# Designing a minibinder against an Azospirillum protein

The target is a putative pyridoxamine 5'-phosphate oxidase domain-containing protein from Azospirillum.

Target sequence: MTDVAAAGLQPGGGLGDATIAFLARRVSVSVASSDRANRPCVGRALGARASADGARLTVLVDGRANAALVAAVAETGRLAVVISEPSTHRSIQVKGDTAVVATPTADEAALPAHHTDLFVAELVGIGFTEPFVRTVCAHDPADLVALHLRPGAVFDQTPGPNAGAPLSTRVPP

Starting binder, a minibinder of 69 residues: MDFEKDFEKLKEYYEKFKEQVKELAEKNNKEFAEEVLKEADDYLKKKNYIKFFKILEKIHGLVFFVSPK

Predicted starting complex, target first:
Amino acid sequence: MTDVAAAGLQPGGGLGDATIAFLARRVSVSVASSDRANRPCVGRALGARASADGARLTVLVDGRANAALVAAVAETGRLAVVISEPSTHRSIQVKGDTAVVATPTADEAALPAHHTDLFVAELVGIGFTEPFVRTVCAHDPADLVALHLRPGAVFDQTPGPNAGAPLSTRVPP
Amino acid sequence: MDFEKDFEKLKEYYEKFKEQVKELAEKNNKEFAEEVLKEADDYLKKKNYIKFFKILEKIHGLVFFVSPK
């Protein structure tokens, strides 16, 4: 029997190099949490970065637009992060229950501008207009909140094949 | 400023993932998934292009957030 869990956990709980490299691609980032009553909150992140050793994942969110999600993270530490590449539909999910809310550092606060440039390039390449994408990504830098997660589980979430078949046979667009 | 071209692409994307969200709703958190879909349908009806894109990002994430609890 193999020890490979569906979760894809790394020894020591850190993200592997391939996952860290994927975060630097032209990706969209979604976030979810739940409060103590298990009410879910879902939102969009403005940027993401892993530490070099993969032990820490940081996402930047608009704290005003995601106030309930930020409050849930502060309350329960629960955070799920889905990173998807729109052009290929390749996706991963990183989860944990040790997430904390913080004020971004200067380096962290710079992530959304870089992420926006990459996201514009990706979406323009699949048929969106640059002004539209930049409007979607607009935010007040004063509203930025950092969420720091120690990864507990990693999943390959790339969309699967047809009815009754696993993801292994799906052809990307 | 006219985002009609972007809006038509978003409608196409929404229809592609809508069925996956319905399937997820039956497995995980039906009330939450239905709430998000209702909001998306409202933005589509009102042609609120920016909010429709943003809610579609939530739907995309929701399809991939497999949390049994």

The site spans a helical patch around target F119, L123, F132 and V136, a loop containing F128 and T129, and a sheet bearing V42, R44, V82 and Q93. All structures and outcomes here are computed by a structural model, and none has been verified by measurement.

Each round mutates the working design, the best binder so far, which changes only when a variant improves on it. Mutated residues belong to the binder, and the partners they touch belong to the target.

## The first and third helices

Round 1. Binder F3, near the N-terminus, rests on target P131 and F132, K16 hydrogen-bonds to H89, and K58 touches V42. Quick check on F3I, K16S and K58I: predicted gain, loss or wash?

Result: Loss. The model cannot place the variant with confidence, so no new contacts explain the drop.

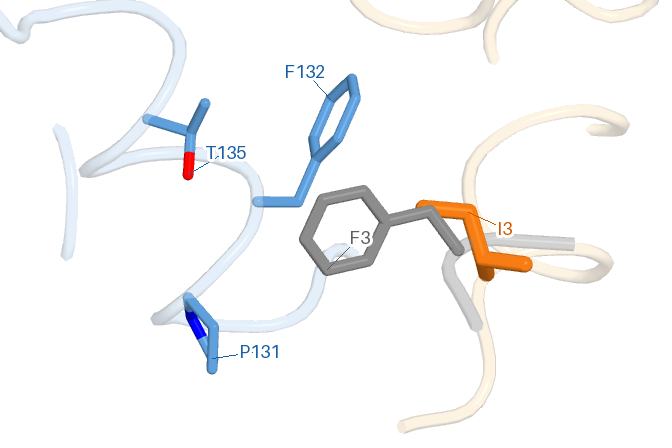
F3I near target P131, F132 and T135, with the old side chain gray, the new one orange and target residues blue. Here and below, any dashes link polar atoms that lie close in one sampled model; the text counts only contacts that most of the models share.

Round 2. Binder F3 meets target P131 and F132, L10 lies against F128 and F132, and E57 against R44. In which direction do F3M, L10E and E57D push predicted binding?

Result: Downward. The placement is again uncertain. A charge at position 10 may sit poorly against aromatic rings, though any of the mutations could contribute.

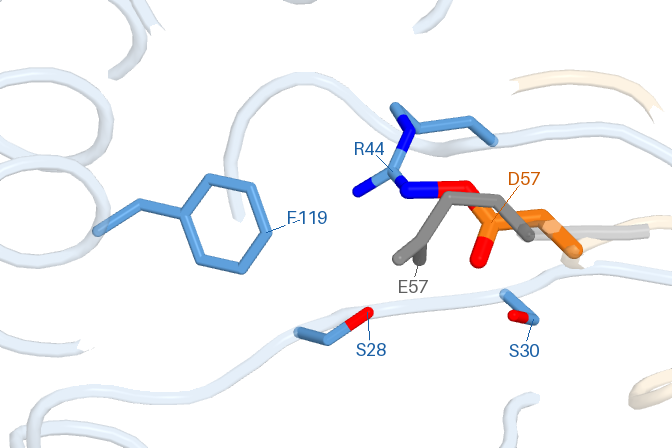
E57D near target S28, S30, R44 and F119.

Round 3. Binder L10 contacts target F128 and F132, while F65 covers A32 and A80. A basic question: what do L10H and F65K do to predicted affinity?

Result: They reduce it. No reliable binding mode emerges. Both make a hydrophobic contact polar, and neither can be blamed alone.

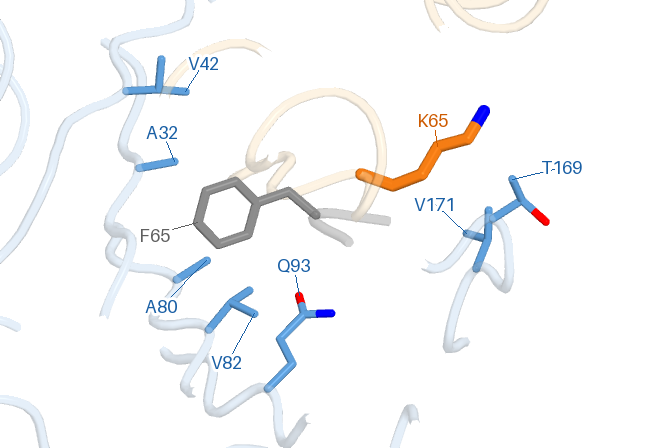
F65K near target A32, A80, V82 and Q93.

Round 4. Binder D6 hydrogen-bonds to target T129 and its backbone, I50 touches F132 and T135, K54 touches V136, and F65 covers A32 and A80. Are D6E, I50L, K54M and F65I a predicted gain, loss or wash?

Result: Loss. With the binder's position unresolved, the cause stays open.

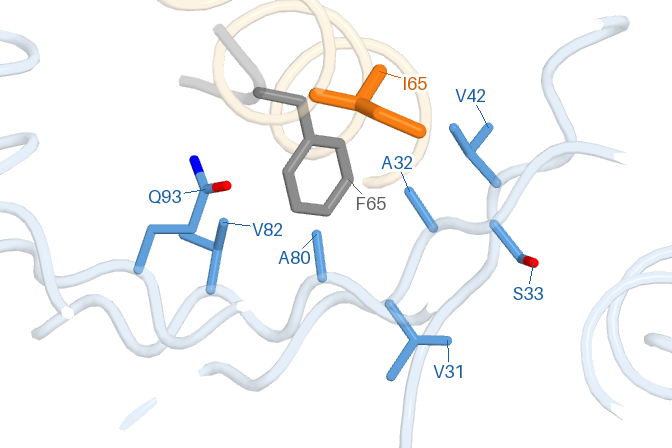
F65I near target A32, V42, A80 and V82.

## The target's sheet and its neighbors

Round 5. Binder K9 lies along target G127 and F128 and hydrogen-bonds to the I126 backbone. G61, in the third helix, only grazes S30. Which way do K9I and G61F move predicted binding?

Result: Upward, and this becomes the working design. I9 keeps the packing without the hydrogen bond, while F61 reaches target A32, V42 and V82. The binder shifts: F53 gains target F128, and F64 loses its hold on V82, Q93 and Q157. The new ring plausibly fills a hydrophobic gap left by glycine, though its effect is not isolated.

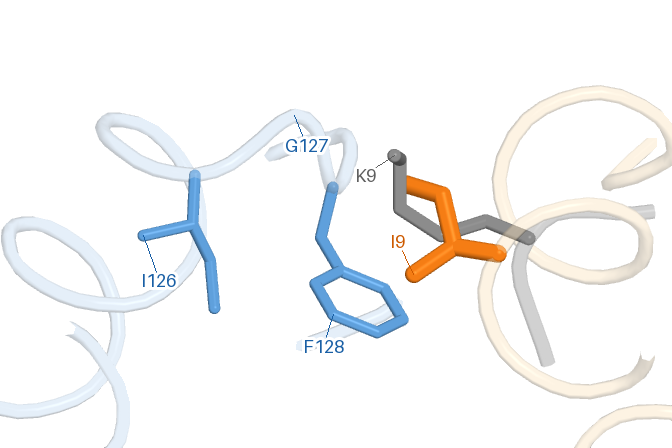
K9I near target I126, G127 and F128.

Round 6. Binder F65 now touches target V82, S91 and Q157, and P68 touches A32, S33 and A80. What do F65Y and P68A do to predicted affinity?

Result: They leave it about the same, so neither is kept. In a shifted pose, Y65 retains target V82 and Q157 while A68 makes only glancing contact. The proline's packing seems dispensable here.

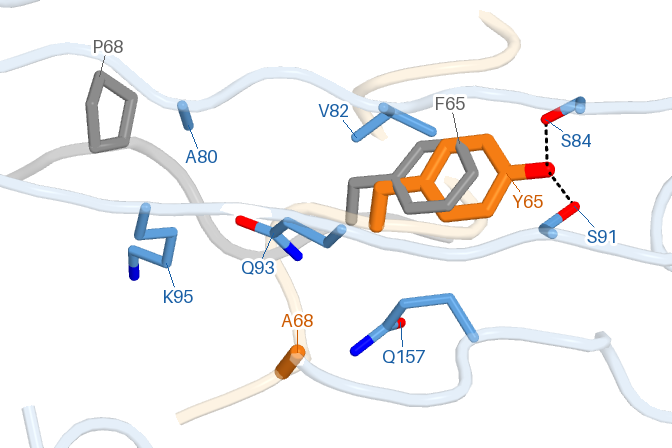
F65Y and P68A near target V82, S91, Q93 and Q157.

Round 7. Binder K5 skims target G127 and T129, and F53 nestles among F119, L123, F128, F132 and V136. F61 covers A32, V42 and V82, and F65 meets V82, S91 and Q157. Are K5R, F53P, F61A and F65H a predicted gain, loss or wash?

Result: A large loss. The binder moves, P53 keeps only target F132 and V136, and A61 only V42. R5 bonds to the G127 backbone and H65 touches A32 and A80. That probably cannot offset the missing rings, and proline may also distort the helix.

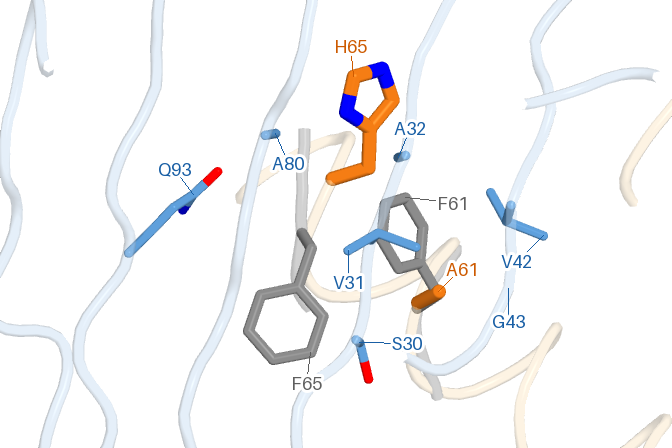
F65H and F61A near target A32, V42 and A80, with the old binder laid onto the new pose.

Round 8. Binder Y13 and I55 have no lasting partners, K58 touches target V42, and F64 touches P159. In which direction do Y13M, I55T, K58T and F64V push predicted binding?

Result: Upward, and all four are carried forward. As the pose adjusts, V64 settles against target V82 and Q157, T58 keeps V42, M13 brushes F128, and T55 has no steady partner. The compact valine may seat better against the sheet, but the credit belongs to the group.

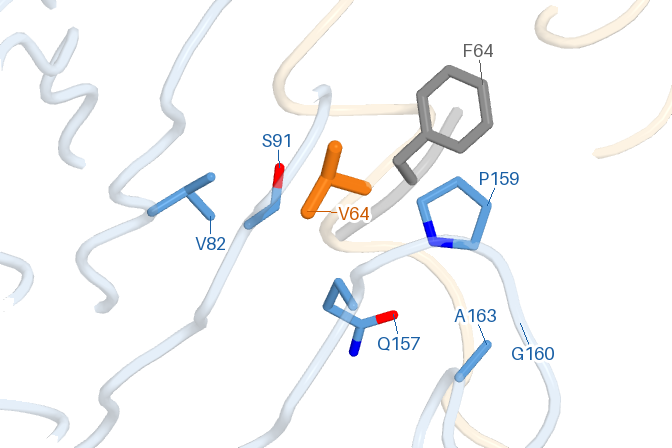
F64V near target V82, S91, Q157 and P159.

Round 9. Binder K54 touches target V136, and E57 forms a salt bridge with R44. How do K54L and E57Y affect predicted affinity?

Result: They reduce it. Y57 contacts target S28, R44 and F119, L54 only skims R44, and binder F53 loses F128. The added packing probably does not repay the lost charge pairing.

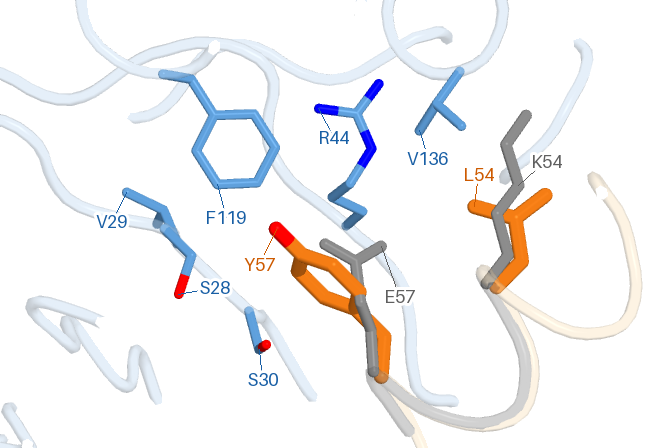
E57Y and K54L near target S28, R44, F119 and V136.

Round 10. Binder D6 hydrogen-bonds to target T129, F32 in the second helix rests on P40 and V42, and K54 touches V136. Quick check on D6R, F32L and K54P: predicted gain, loss or wash?

Result: A large loss. The model finds no trustworthy placement. Arginine is unlikely to reproduce aspartate's short hydrogen bonds, and proline may disrupt the third helix.

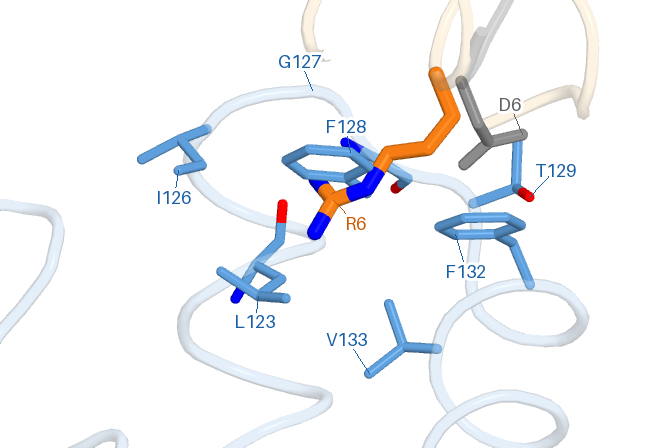
D6R near target F128, T129 and F132, with the variant laid onto the earlier design's pose.

Round 11. Binder F3 meets target P131 and F132, F32 covers P40 and V42, P68 grazes G164, and N29 has no steady partner. Which way do F3Y, N29Q, F32L and P68F move predicted binding?

Result: Downward. Y3 adds a hydrogen bond to target T135, F68 reaches Q93, F155 and Q157, and Q29 brushes P40. L32 loses V42, which may matter, but the contacts do not clearly explain the decline.

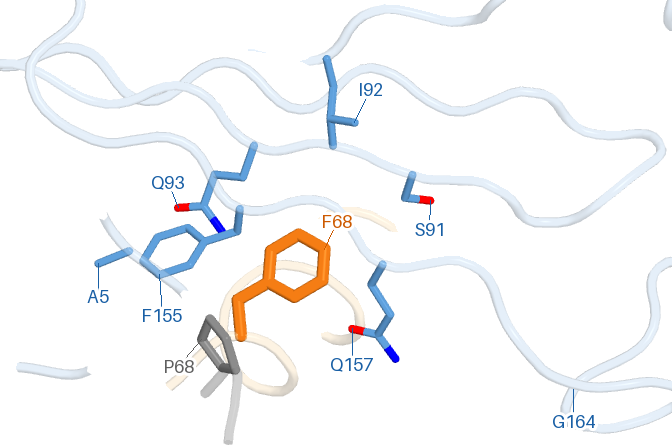
P68F near target Q93, F155 and Q157.

Round 12. Binder D6 bonds to target T129 and its backbone, F32 covers P40 and V42, and Y49 skims F132. F61 spans S30, A32, V42 and V82. What do D6E, F32Y, Y49P and F61L do to predicted affinity?

Result: They reduce it. Y32 and P49 keep the old contacts, but E6 loses the backbone bond, L61 loses target A32, and binder L10 leaves F132. Glutamate may be too long for its place and leucine too small.

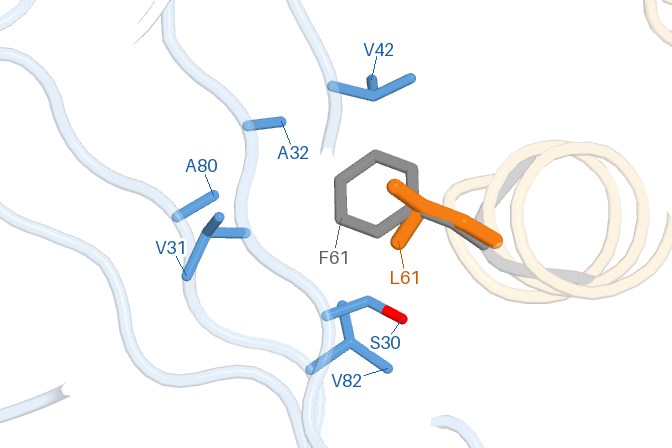
F61L near target S30, A32, V42 and V82.

Round 13. Binder F3 meets target P131 and F132, and N28 has no regular partner. F53 fills the helical patch, and F61 spans S30, A32, V42 and V82. Are F3V, N28Q, F53M and F61Y a predicted gain, loss or wash?

Result: A large loss. The pose shifts, V3 merely grazes target F132, and M53 loses F119, L123 and F128. Y61 keeps its partners and Q28 still has none, so thinner packing on the helical patch is the likelier cause.

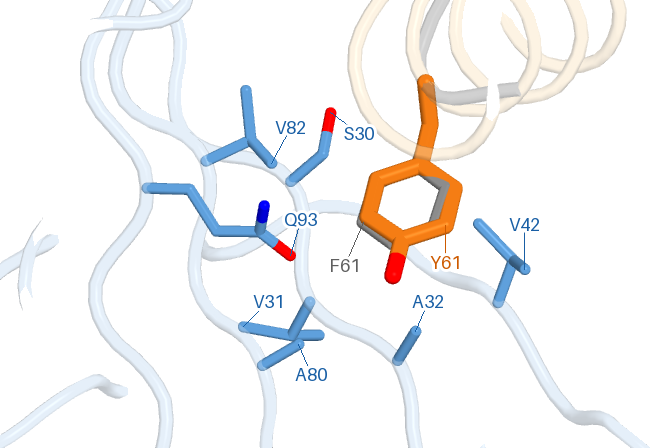
F61Y near target S30, A32, V42 and V82.

## The binder's C-terminal end and the helical patch

Round 14. Binder F65 lies against target A80 and Q93, P68 grazes G164, and E39 makes no lasting contact. In which direction do E39K, F65E and P68N push predicted binding?

Result: Upward, giving a new working design. E65 hydrogen-bonds to target Q93 and forms a salt bridge with K95. N68 bonds to Q93 and Q157 and touches F155, while K39 has no steady partner. The pose shifts, and binder F61 gains A80. This polar stretch of sheet appears to reward matching polar groups, though no mutation is isolated.

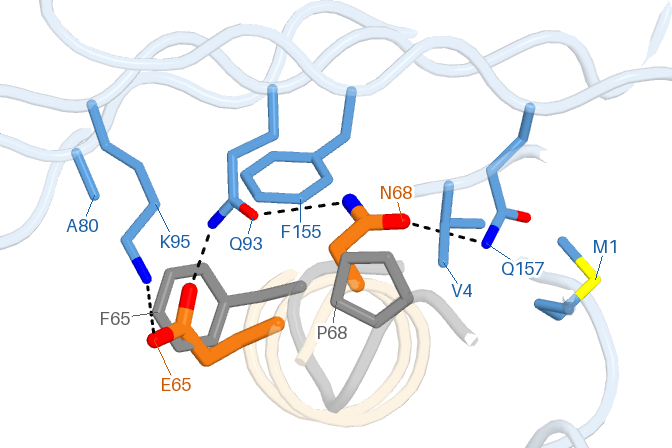
F65E and P68N near target Q93, K95, F155 and Q157.

Round 15. Binder I50 touches target F132, T135 and V136, S67 touches P172, and D42 has no steady partner. What do D42E, I50V and S67K do to predicted affinity?

Result: They leave it roughly unchanged and are not kept. V50 loses target F132, K67 trades P172 for a glancing contact with Q157, and E42 remains unpaired. The lost contacts seem peripheral.

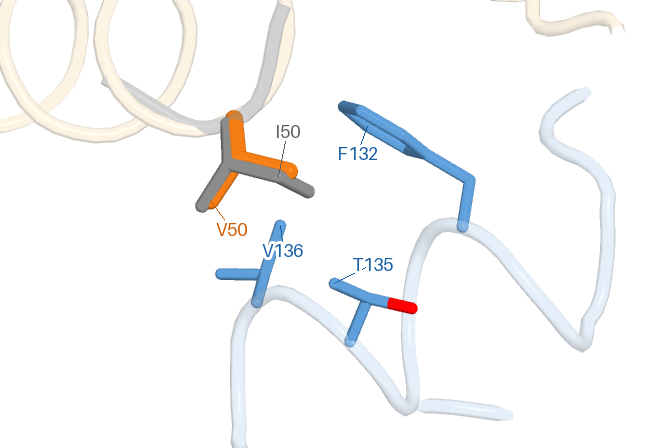
I50V near target F132, T135 and V136.

Round 16. Binder K16 skims target G164, L24 touches V171, F53 fills the helical patch, and K69 has no regular partner. Are K16E, L24F, F53L and K69R a predicted gain, loss or wash?

Result: A large loss. L53 holds only target F132 and V136, and the other new residues find no steady partners. The binder shifts, and its F32, I50 and K54 also lose contacts. Leucine probably cannot span the patch as phenylalanine does.

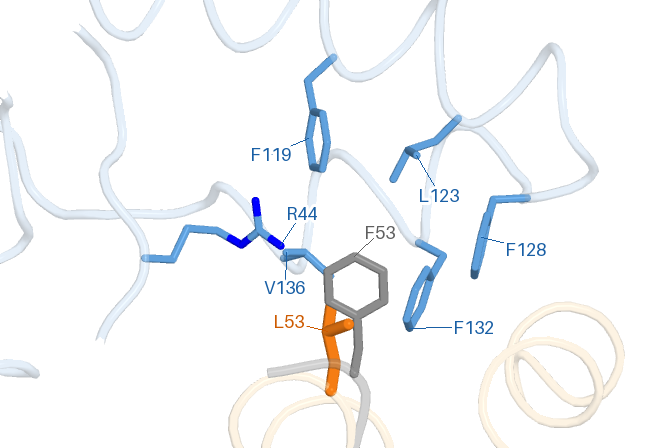
F53L near target F119, L123, F128, F132 and V136.

Round 17. Binder K54 touches target R44 and V136, and S67 touches P172. Which way do K54L and S67K move predicted binding?

Result: Hardly anywhere, so the working design stays. L54 keeps target R44 and K67 brushes Q157. This tolerance of K54L points to E57Y as the problem in round 9, although the surrounding sequence differs.

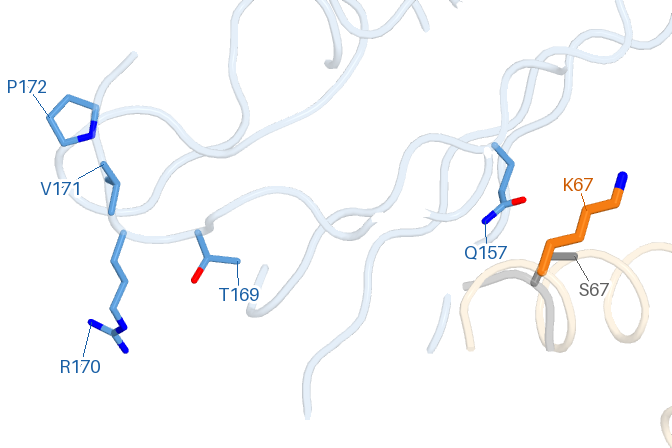
S67K near target Q157, V171 and P172.

Round 18. Binder D6 bonds to target T129, F53 fills the helical patch, and E57 pairs with R44. What do D6L, F53L and E57L do to predicted affinity?

Result: They reduce it sharply. The model cannot settle on a binding mode. Removing the hydrogen bonds, the ring and the salt bridge together probably strips away too much.

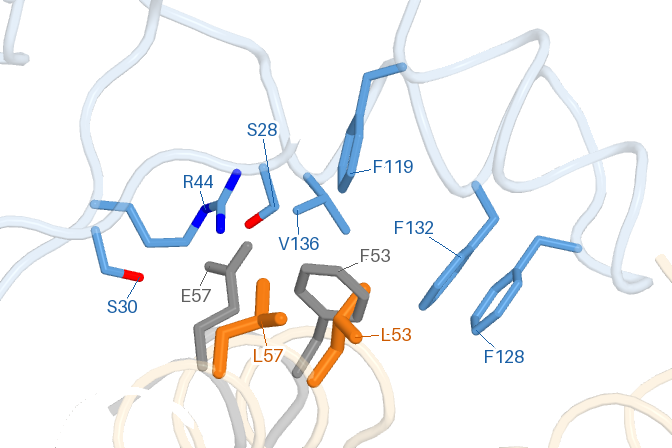
F53L and E57L near target R44, F119, F132 and V136.

## The whole interface

The best design comes from round 14 and carries K9I, Y13M, E39K, I55T, K58T, G61F, F64V, F65E and P68N. It is predicted to bind far better than the start, with a confidently modelled interface.

Final binder: MDFEKDFEILKEMYEKFKEQVKELAEKNNKEFAEEVLKKADDYLKKKNYIKFFKTLETIHFLVVEVSNK

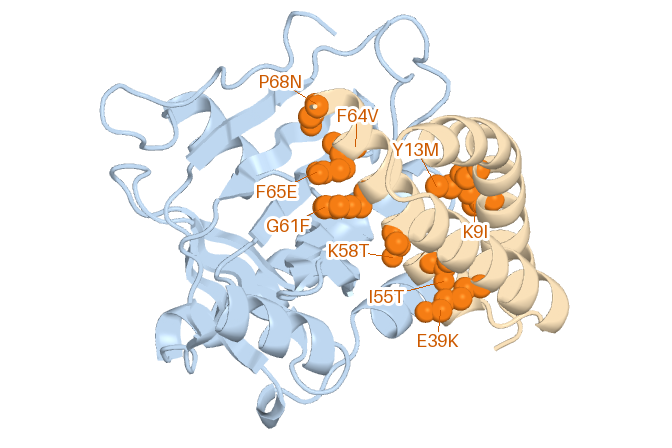
The final complex, with the target pale blue, the binder pale orange and side chains that differ from the start as orange spheres.

The predictions favor phenylalanine at binder position 53, against target F119, L123, F128, F132 and V136, and at position 61, over A32, V42 and V82. Binder F3, I9, L10, F32 and V64 extend this hydrophobic surface.

They also favor well-matched polar groups: a short aspartate at binder position 6 for target T129, glutamate at 57 for R44, glutamate at 65 for Q93 and K95, and asparagine at 68 for Q93 and Q157. Binder positions 50, 54 and 67 tolerate some change.

Because mutations came in groups, these preferences are inferences. They argue against replacing the rings at binder positions 53 and 61, putting polar side chains at 10, changing the length or charge of D6 or E57, and placing proline within the third helix's contact stretch.